# Reshaping a minibinder against a GatB/YqeY domain-containing protein

The target was a GatB/YqeY domain-containing protein from Bacteroidota.

Target sequence: MSLFEQITEDIKKAMLAREKAKLEALRAVKSALLIEKTKGVSSELTKEEEIKILQRLVKQRRESADIYIQQNRNELYEIEVFQADIIQVYLPKQMTDDELTKEINEIILSVGASSIKDMGKIMGIASKKLSGQAEGKIIAEKVKALLS

Starting binder sequence: SQIDTYREAIRLLKRALRQPSMKAAIPALEEAFDFGRRTGDGYMRDVFAAGDEPFDALKRSPDDRRVAARARRAVELVTQELEEYLAELELAQ

A model of the two together, with the target as the first chain:
């Protein structure tokens, strides 16, 4: 079952359960997926595309939550955190720093990499293997650190 | 009513999809998108937004086969989503 189909089913459940804040979060996911699906003739999204969309939506809500708490707007803060947590459920488990270091070291060893010149090769493998379990920026920073 | 608005948007989009080509569909699509922008609720506008760029591209390059195919797919996806949401609204009554 694709993410789009899963979200569609979960929207139906949330509507029947009258879970308004959850429903709003799920609809935001569905509309973002719909926009991405219209970029080409094929309606199928890759896992990487799905994960990027989910990560963006989570980030946006956590950033809004930070603003609301700084403004002492606790009700809005709580809504944003709740919705971010709902969306987070659809993402793969995020790796800890130790887990990420271990995985990237294994990739470095597997390709015999020794310098920043190998970064593109390592990033190609790591991005595919670790998609959705760590942010691309964090992967890149870790690769740089481990090759330096 | 909200339900009547969704039924009308779907009707307009389906009329456009019955045209012989996406180029021929442009006037009907303009009517559908204008309706969605003027009359639709927030969610309808979000759904139509997924069609905005493909439709704008179609208007710029109506004879380009890939552009037309992309626009058809986008309009089909928009229509399907409005149909699914309409069904949810009817279930909630």
């Amino acid at each position: 079952m694709s993410l789009f189909e899963q979200i569609t089913e979960d929207i139906k459940k949330a509507m029947l359960a009258r879970e308004k804040a959850k429903l709003e979060a799920l609809r935001a996911v569905k509309s973002a997926l719909l926009i991405e699906k219209t970029k080409g003739v094929s309606s199928e999204l890759t896992k990487e595309e799905e994960i990027k969309i989910l990560q963006r939506l989570v980030k946006q809500r956590r950033e809004s939550a930070d603003i609301y708490i700084q403004q002492n707007r606790n009700e809005l803060y709580e809504i944003e955190v709740f919705q971010a947590d709902i969306i987070q459920v659809y993402l793969p488990k995020q790796m800890t720093d130790d887990e990420l270091t271990k995985e990237i070291n294994e990739i470095i060893l597997s390709v015999g990499a020794s310098s920043i010149k190998d970064m593109g090769k390592i990033m190609g493998i790591a991005s595919k293997k670790l998609s959705g379990q760590a942010e691309g920026k964090i992967i890149a920073e870790k690769v740089k650190a481990l090759l330096s | 009513s909200q339900i009547d608005t969704y039924r009308e948007a779907i009707r307009l989009l389906k009329r456009a999809l019955r045209q012989p080509s996406m180029k021929a569909a442009i006037p009907a699509l303009e009517e559908a998108f204008d309706f969605g922008r003027r009359t639709g609720d927030g969610y309808m506008r979000d759904v139509f937004a997924a069609g905005d760029e493909p439709f704008d591209a179609l208007k710029r390059s109506p004879d380009d086969r890939r552009v037309a195919a992309r626009a058809r797919r986008a309009v089909e996806l928009v229509t399907q989503e409005l149909e699914e949401y309409l069904a949810e609204l009817e279930l909630a009554q």

Every statement about binding here rests on predicted structures, and nothing was measured.

## Helix 4 and the target loop

The first mutant carried the binder mutations R73W and L77Q, and computed binding went down sharply from the starting design, which remained the baseline. On the binder's helix 4, R73 had hydrogen-bonded to S43 in a target loop, while L77 had rested against target L34, K37 and S43. The mutant could not be placed reliably on the target. Polar glutamine may have been a poor substitute for leucine, and tryptophan may have crowded the loop, but the two effects were not separated.

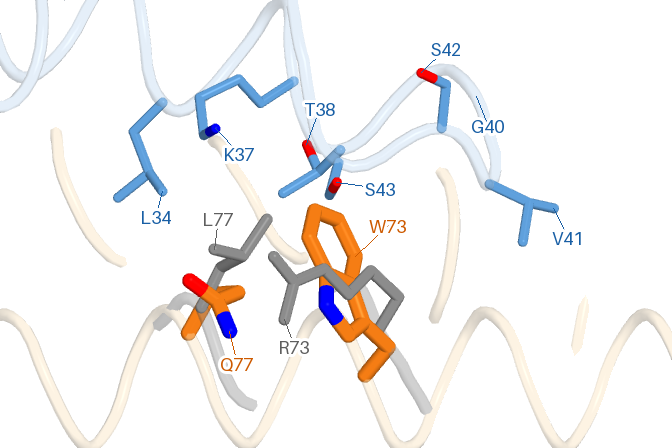
R73W and L77Q are shown near target L34, K37 and S43, with old side chains in gray, new ones in orange and target residues in blue. In every panel, a dashed line is a polar contact in that particular model; the text follows the consensus of the predictions, so the two can differ.

With D46N and E84H, computed binding stayed about level, and the baseline was kept. Binder residue 46 only grazed target S31, whether as aspartate or asparagine. Binder E84 had formed a salt bridge with target K30, whereas H84 hardly reached target T8 and K30. That bridge therefore seemed dispensable in this setting.

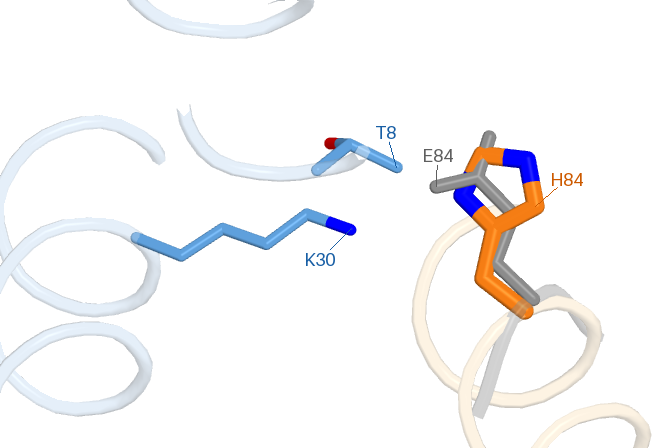
E84H is shown beside target T8 and K30.

Pairing R73N with A74V sent computed binding far down. In the baseline, binder R73 bonded to target S43 and the small A74 sat against target T38, but the mutant had no dependable bound arrangement. Valine branches close to the backbone and may have needed more room than T38 allowed, although the mutation at 73 could also have contributed.

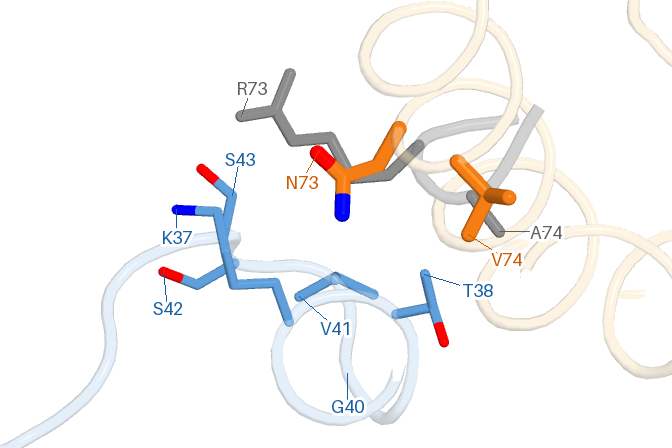
R73N and A74V appear with target K37, T38 and the loop from G40 to S43.

## Helix 3 and its neighbours on helix 4

Y43W and R70W together left computed binding essentially unchanged, and neither was retained. On the binder's helix 3, Y43 had leaned on target R27, and the larger W43 also reached K30 and S31. Binder W70 hydrogen-bonded to the target backbone at T38 instead of K39, still touching K39 but no longer G40. Binder R73 also lost its bond to target S43. Gains at one end of the interface may have offset losses at the other.

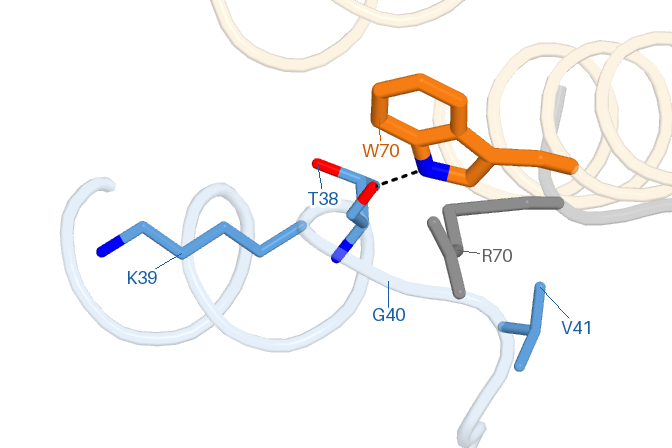
R70W is drawn alongside target T38, K39, G40 and V41.

When Y43E, A50L and L89T were combined, computed binding went down. Binder A50 had fitted against target L34 and I35, with a backbone hydrogen bond to T38. Binder Y43 had contacted target R27, and L89 had only skimmed target M15. The mutant's placement was uncertain, so it was unclear whether glutamate could pair with R27. One plausible cost was putting leucine where alanine had allowed a close approach.

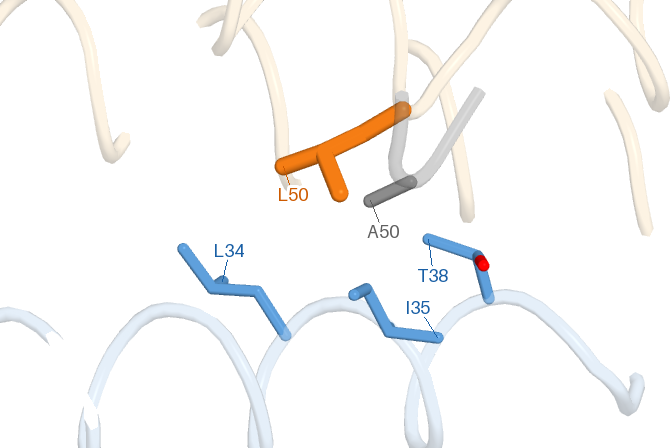
A50L is shown with target L34, I35 and T38.

The mutant bearing V47Y, A50F and R73W took computed binding down steeply. Binder V47 and A50 had both nestled against target L34, and R73 had supplied the hydrogen bond to target S43. No trustworthy complex emerged with aromatic rings at these positions. Excess bulk was a reasonable explanation, though no single ring could be blamed.

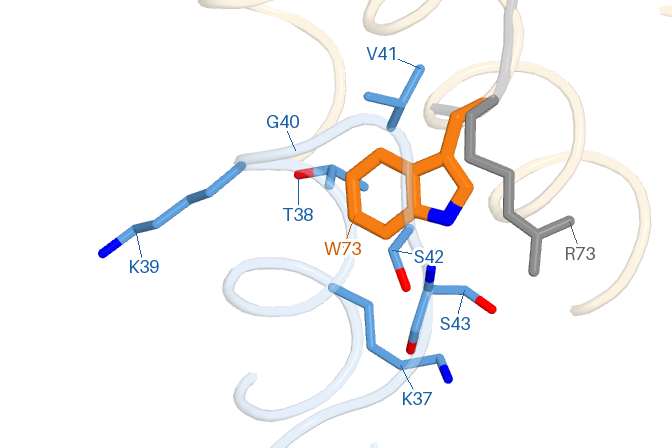
R73W is shown near target K37 through S43, with the mutant laid onto the baseline's pose.

## Along the face of helix 4

After R73V and E81Q, computed binding went down by a wide margin. Binder E81 had lain against target K30 and L34 and formed a salt bridge with K30. Glutamine lacks that charge, and a valine side chain at 73 could not reproduce the hydrogen bond to target S43. These losses may have added up, but the predicted complex was too uncertain to show what replaced them.

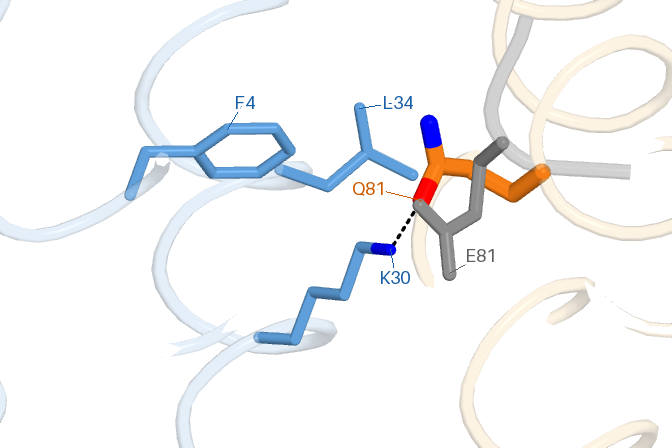
E81Q appears among target F4, K30 and L34.

D46N and E88W brought computed binding down. Binder residue 46 again made only glancing contact with target S31. At binder position 88, glutamate had touched target M15, while tryptophan lay against K12 and L16 instead, and binder L77 lost its contact with target K37. The large ring may have shifted helix 4 at the expense of packing further along it.

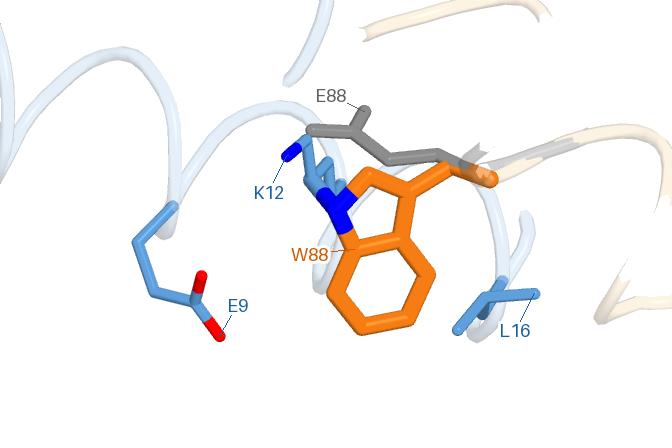
E88W is shown with target E9, K12 and L16, with the old binder laid onto the new pose.

R73N was next combined with E81V, and computed binding went up sharply, making this mutant the baseline. Where binder R73 had bonded only to target S43, N73 hydrogen-bonded to the backbone of K37, G40 and S43 and nestled against V41, S42 and S43. Binder A69 also came into contact with target V41. Binder V81 gave up the salt bridge but kept the packing with target K30 and L34 and added F4.

A short amide seemed well matched to the loop's backbone, and valine to the nonpolar patch around target F4 and L34. Since R73N had fared badly alongside A74V, its value apparently depended on its partner, and the gain belonged to the pair.

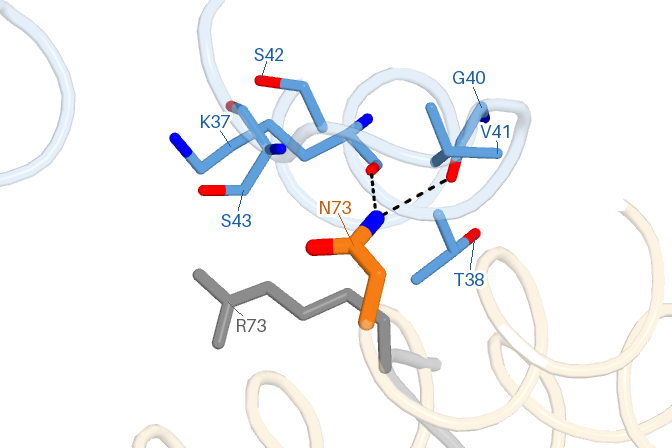
R73N is drawn with target K37, G40, V41, S42 and S43.

## The middle of the interface and its edges

On this baseline, A50L with L91E drove computed binding far down. Binder A50 had met target L34 and made its backbone hydrogen bond to T38, while binder L91 had rested on target L16. The mutant found no reliable position. Leucine may have crowded the middle of the interface, and glutamate would have put a charge beside a hydrophobic side chain at its edge.

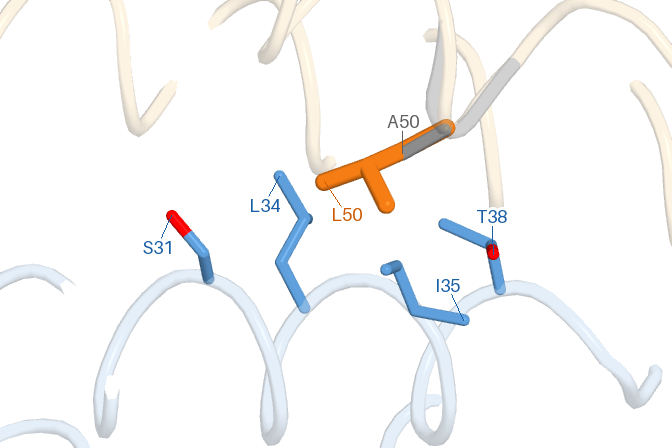
A50L is shown near target S31, L34, I35 and T38, with the mutant superimposed on the baseline's pose.

For L77M, E84Q and Y85Q, computed binding went down heavily. Binder L77 had fitted among target L34, K37, T38 and S43. Binder E84 had touched target T8 and paired with K30, and Y85 had lain against target R27. The mutations changed a hydrophobic shape, removed a charge and removed a ring all at once. Without a credible model of the complex, their costs could not be apportioned.

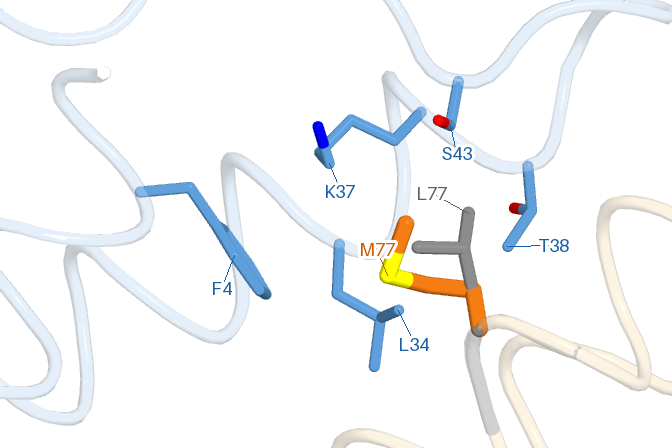
L77M appears with target F4, L34, K37, T38 and S43, with the mutant laid onto the baseline's pose.

Combining R70W with E84H made computed binding go down a long way. Binder R70 had hydrogen-bonded to the backbone of target T38 and K39 and lain along K39 and G40, while E84 had bridged to target K30. The mutant's orientation was unresolved. Each mutation had appeared in a roughly neutral mutant of the starting design, so either their combination or the altered baseline probably mattered. The contacts did not reveal which.

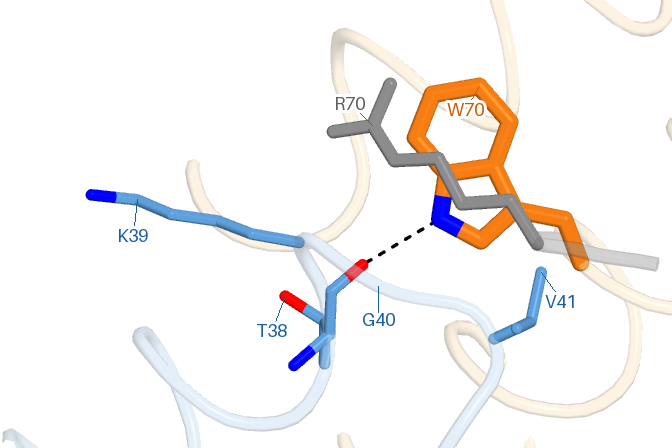
R70W is shown next to the target stretch from T38 to V41.

With A50L and R70F, computed binding also went down sharply. A phenylalanine side chain could not supply the hydrogen bonds that binder R70 had made to target T38 and K39, and leucine again enlarged the residue facing target L34. Either could have disrupted the fit, but no firm placement was available for inspection.

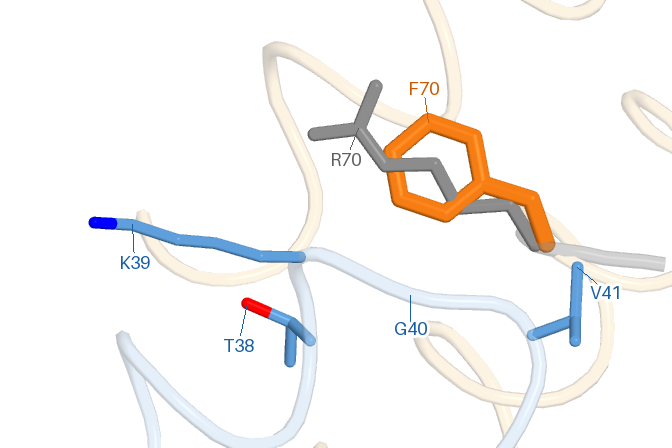
R70F is drawn near target T38, K39, G40 and V41, with the mutant overlaid on the baseline's pose.

## Around target K12, M15 and R27

Y85E and I88's introduction through E88I moved computed binding up, and both mutations entered the baseline. Binder E88 had been touching target M15 and forming a salt bridge with R27. Now E85 made the bridge to R27, where tyrosine had only packed, and I88 lay against target K12 and M15. This exchange plausibly kept a charge partner for the arginine while giving the methionine a nonpolar neighbour. Elsewhere, binder Y43 gained contact with target R27 and binder P54 with target T38, although N73 lost its contact with target S42 and its bond to the S43 backbone.

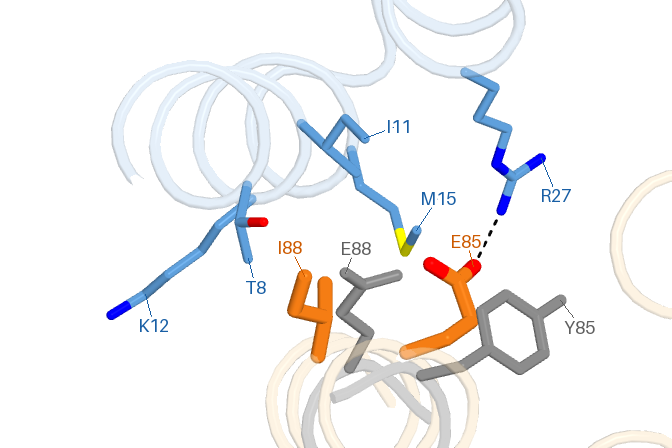
Y85E and E88I are shown with target K12, M15 and R27.

L77N together with I88Y pushed computed binding down. Binder Y88 kept the contacts with target K12 and M15, added T8 and I11, and hydrogen-bonded to the T8 backbone. Binder N77, however, touched only target L34, whereas leucine had also reached K37 and S43. The weaker central packing may have outweighed anything gained at the edge.

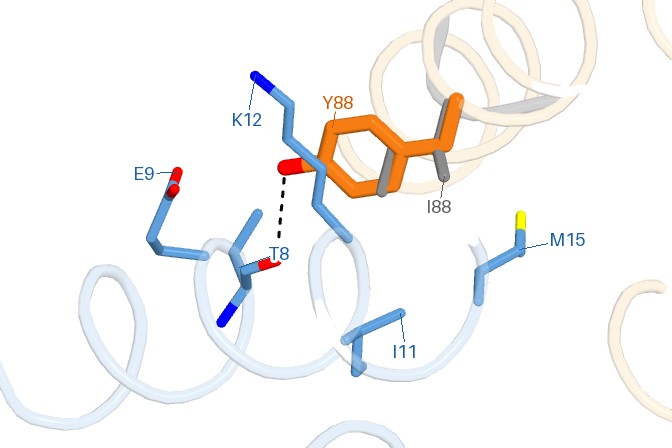
I88Y appears beside target T8, I11, K12 and M15.

## The target loop and the adjoining helix

Under R70E and N73F, computed binding went down steeply. Binder R70 had bonded to the backbone of target K39 and touched G40, but E70 merely rested against V41. Binder F73 spread across the target loop from G40 to S43 without asparagine's hydrogen bonds to the K37 and G40 backbone. Binder P54 and A69 also lost their respective contacts with target T38 and V41. Covering the loop apparently did not compensate for the lost hydrogen bonds.

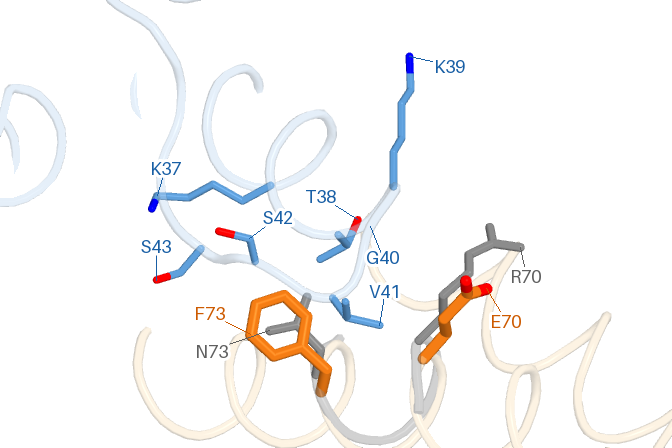
R70E and N73F are drawn with the target segment from K37 to S43.

The mutant carrying Y43F, N73H and E85Y sent computed binding up and became the baseline. Binder F43 reached target K30 as well as R27. Binder H73 kept the hydrogen bond to the target K37 backbone, lost the one to G40, and touched S43 as well as V41. The restored Y85 traded the salt bridge for a hydrogen bond to target R27 and lay against I11, M15 and R27.

Binder P54 and A69 lost their packing here too, so those contacts did not appear essential. Tyrosine's broader reach may have reflected its new neighbour I88, but none of the mutations was tested alone.

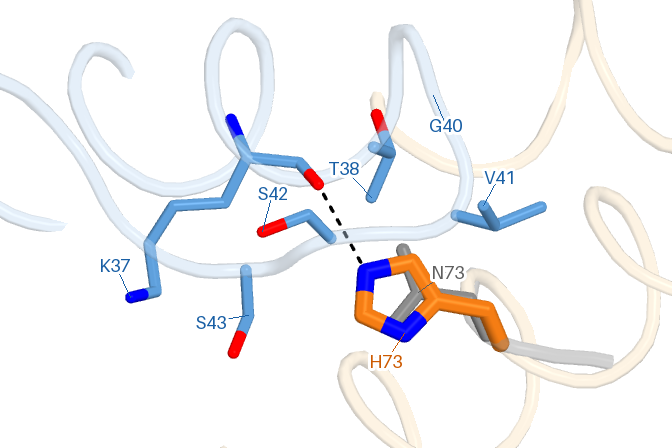
N73H is shown with target K37, G40, V41 and S43.

With A50L, P54S and L91D, computed binding went far down, and the baseline stood. Binder A50 had sat against target L34 and I35 with its backbone bond to T38, P54 had only brushed target T38, and L91 had contacted target K12 and L16. No convincing complex was predicted. Crowding at 50 and a charge in place of leucine at 91 were the likelier causes, given how little P54 touched.

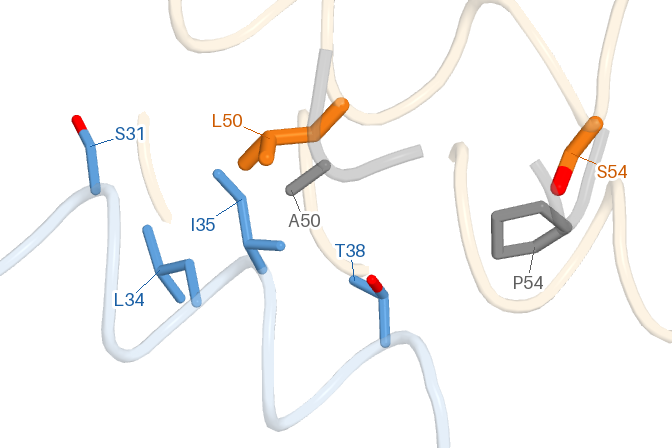
A50L and P54S appear with target S31, L34, I35 and T38.

## The whole interface

The best design overall carried Y43F, R73H, E81V and E88I relative to the start, and its computed binding was far higher, with a confidently predicted interface.

Final binder sequence: SQIDTYREAIRLLKRALRQPSMKAAIPALEEAFDFGRRTGDGFMRDVFAAGDEPFDALKRSPDDRRVAARARHAVELVTQVLEEYLAILELAQ

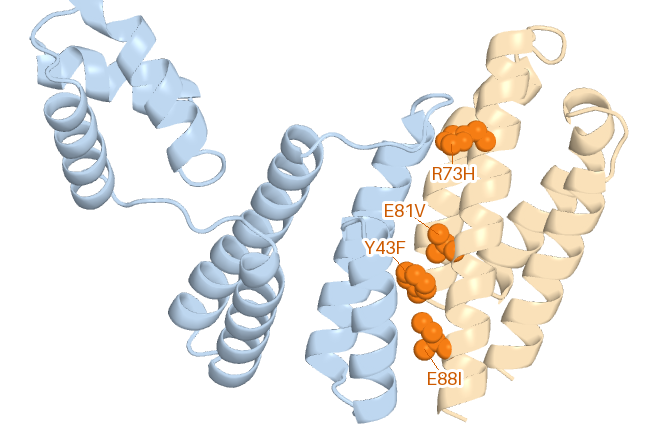
The whole final complex is shown with the target in pale blue, the binder in pale orange and side chains that differ from the start as orange spheres.

In the middle of the interface, the predictions favored compact nonpolar side chains: binder V47, A50, L77 and V81 around target L34, and A74 against target T38. At the target loop, they favored hydrogen-bond donors able to reach the backbone, namely arginine at binder position 70 and asparagine or histidine at 73, the latter two in designs that also carried V81.

Toward the other end, the preferred design placed aromatic rings at binder positions 43 and 85 against target R27, with Y85 also hydrogen-bonding to it. Nonpolar binder residues I88, L89, L91 and A92 covered the patch formed by target K12, M15 and L16. Binder E84 supplied a charge partner for target K30, although that bridge had seemed dispensable in the starting design.

The predictions argued against enlarging binder A50 or A74, replacing L77, putting tryptophan or phenylalanine at 73, or placing an acid at 91. Every mutant with one of those mutations lost computed binding, but each also carried other mutations, so these cautions remain inferences. Overall, the predictions favored a close nonpolar fit along the target's helices, joined to hydrogen bonds with the backbone in and beside its loop.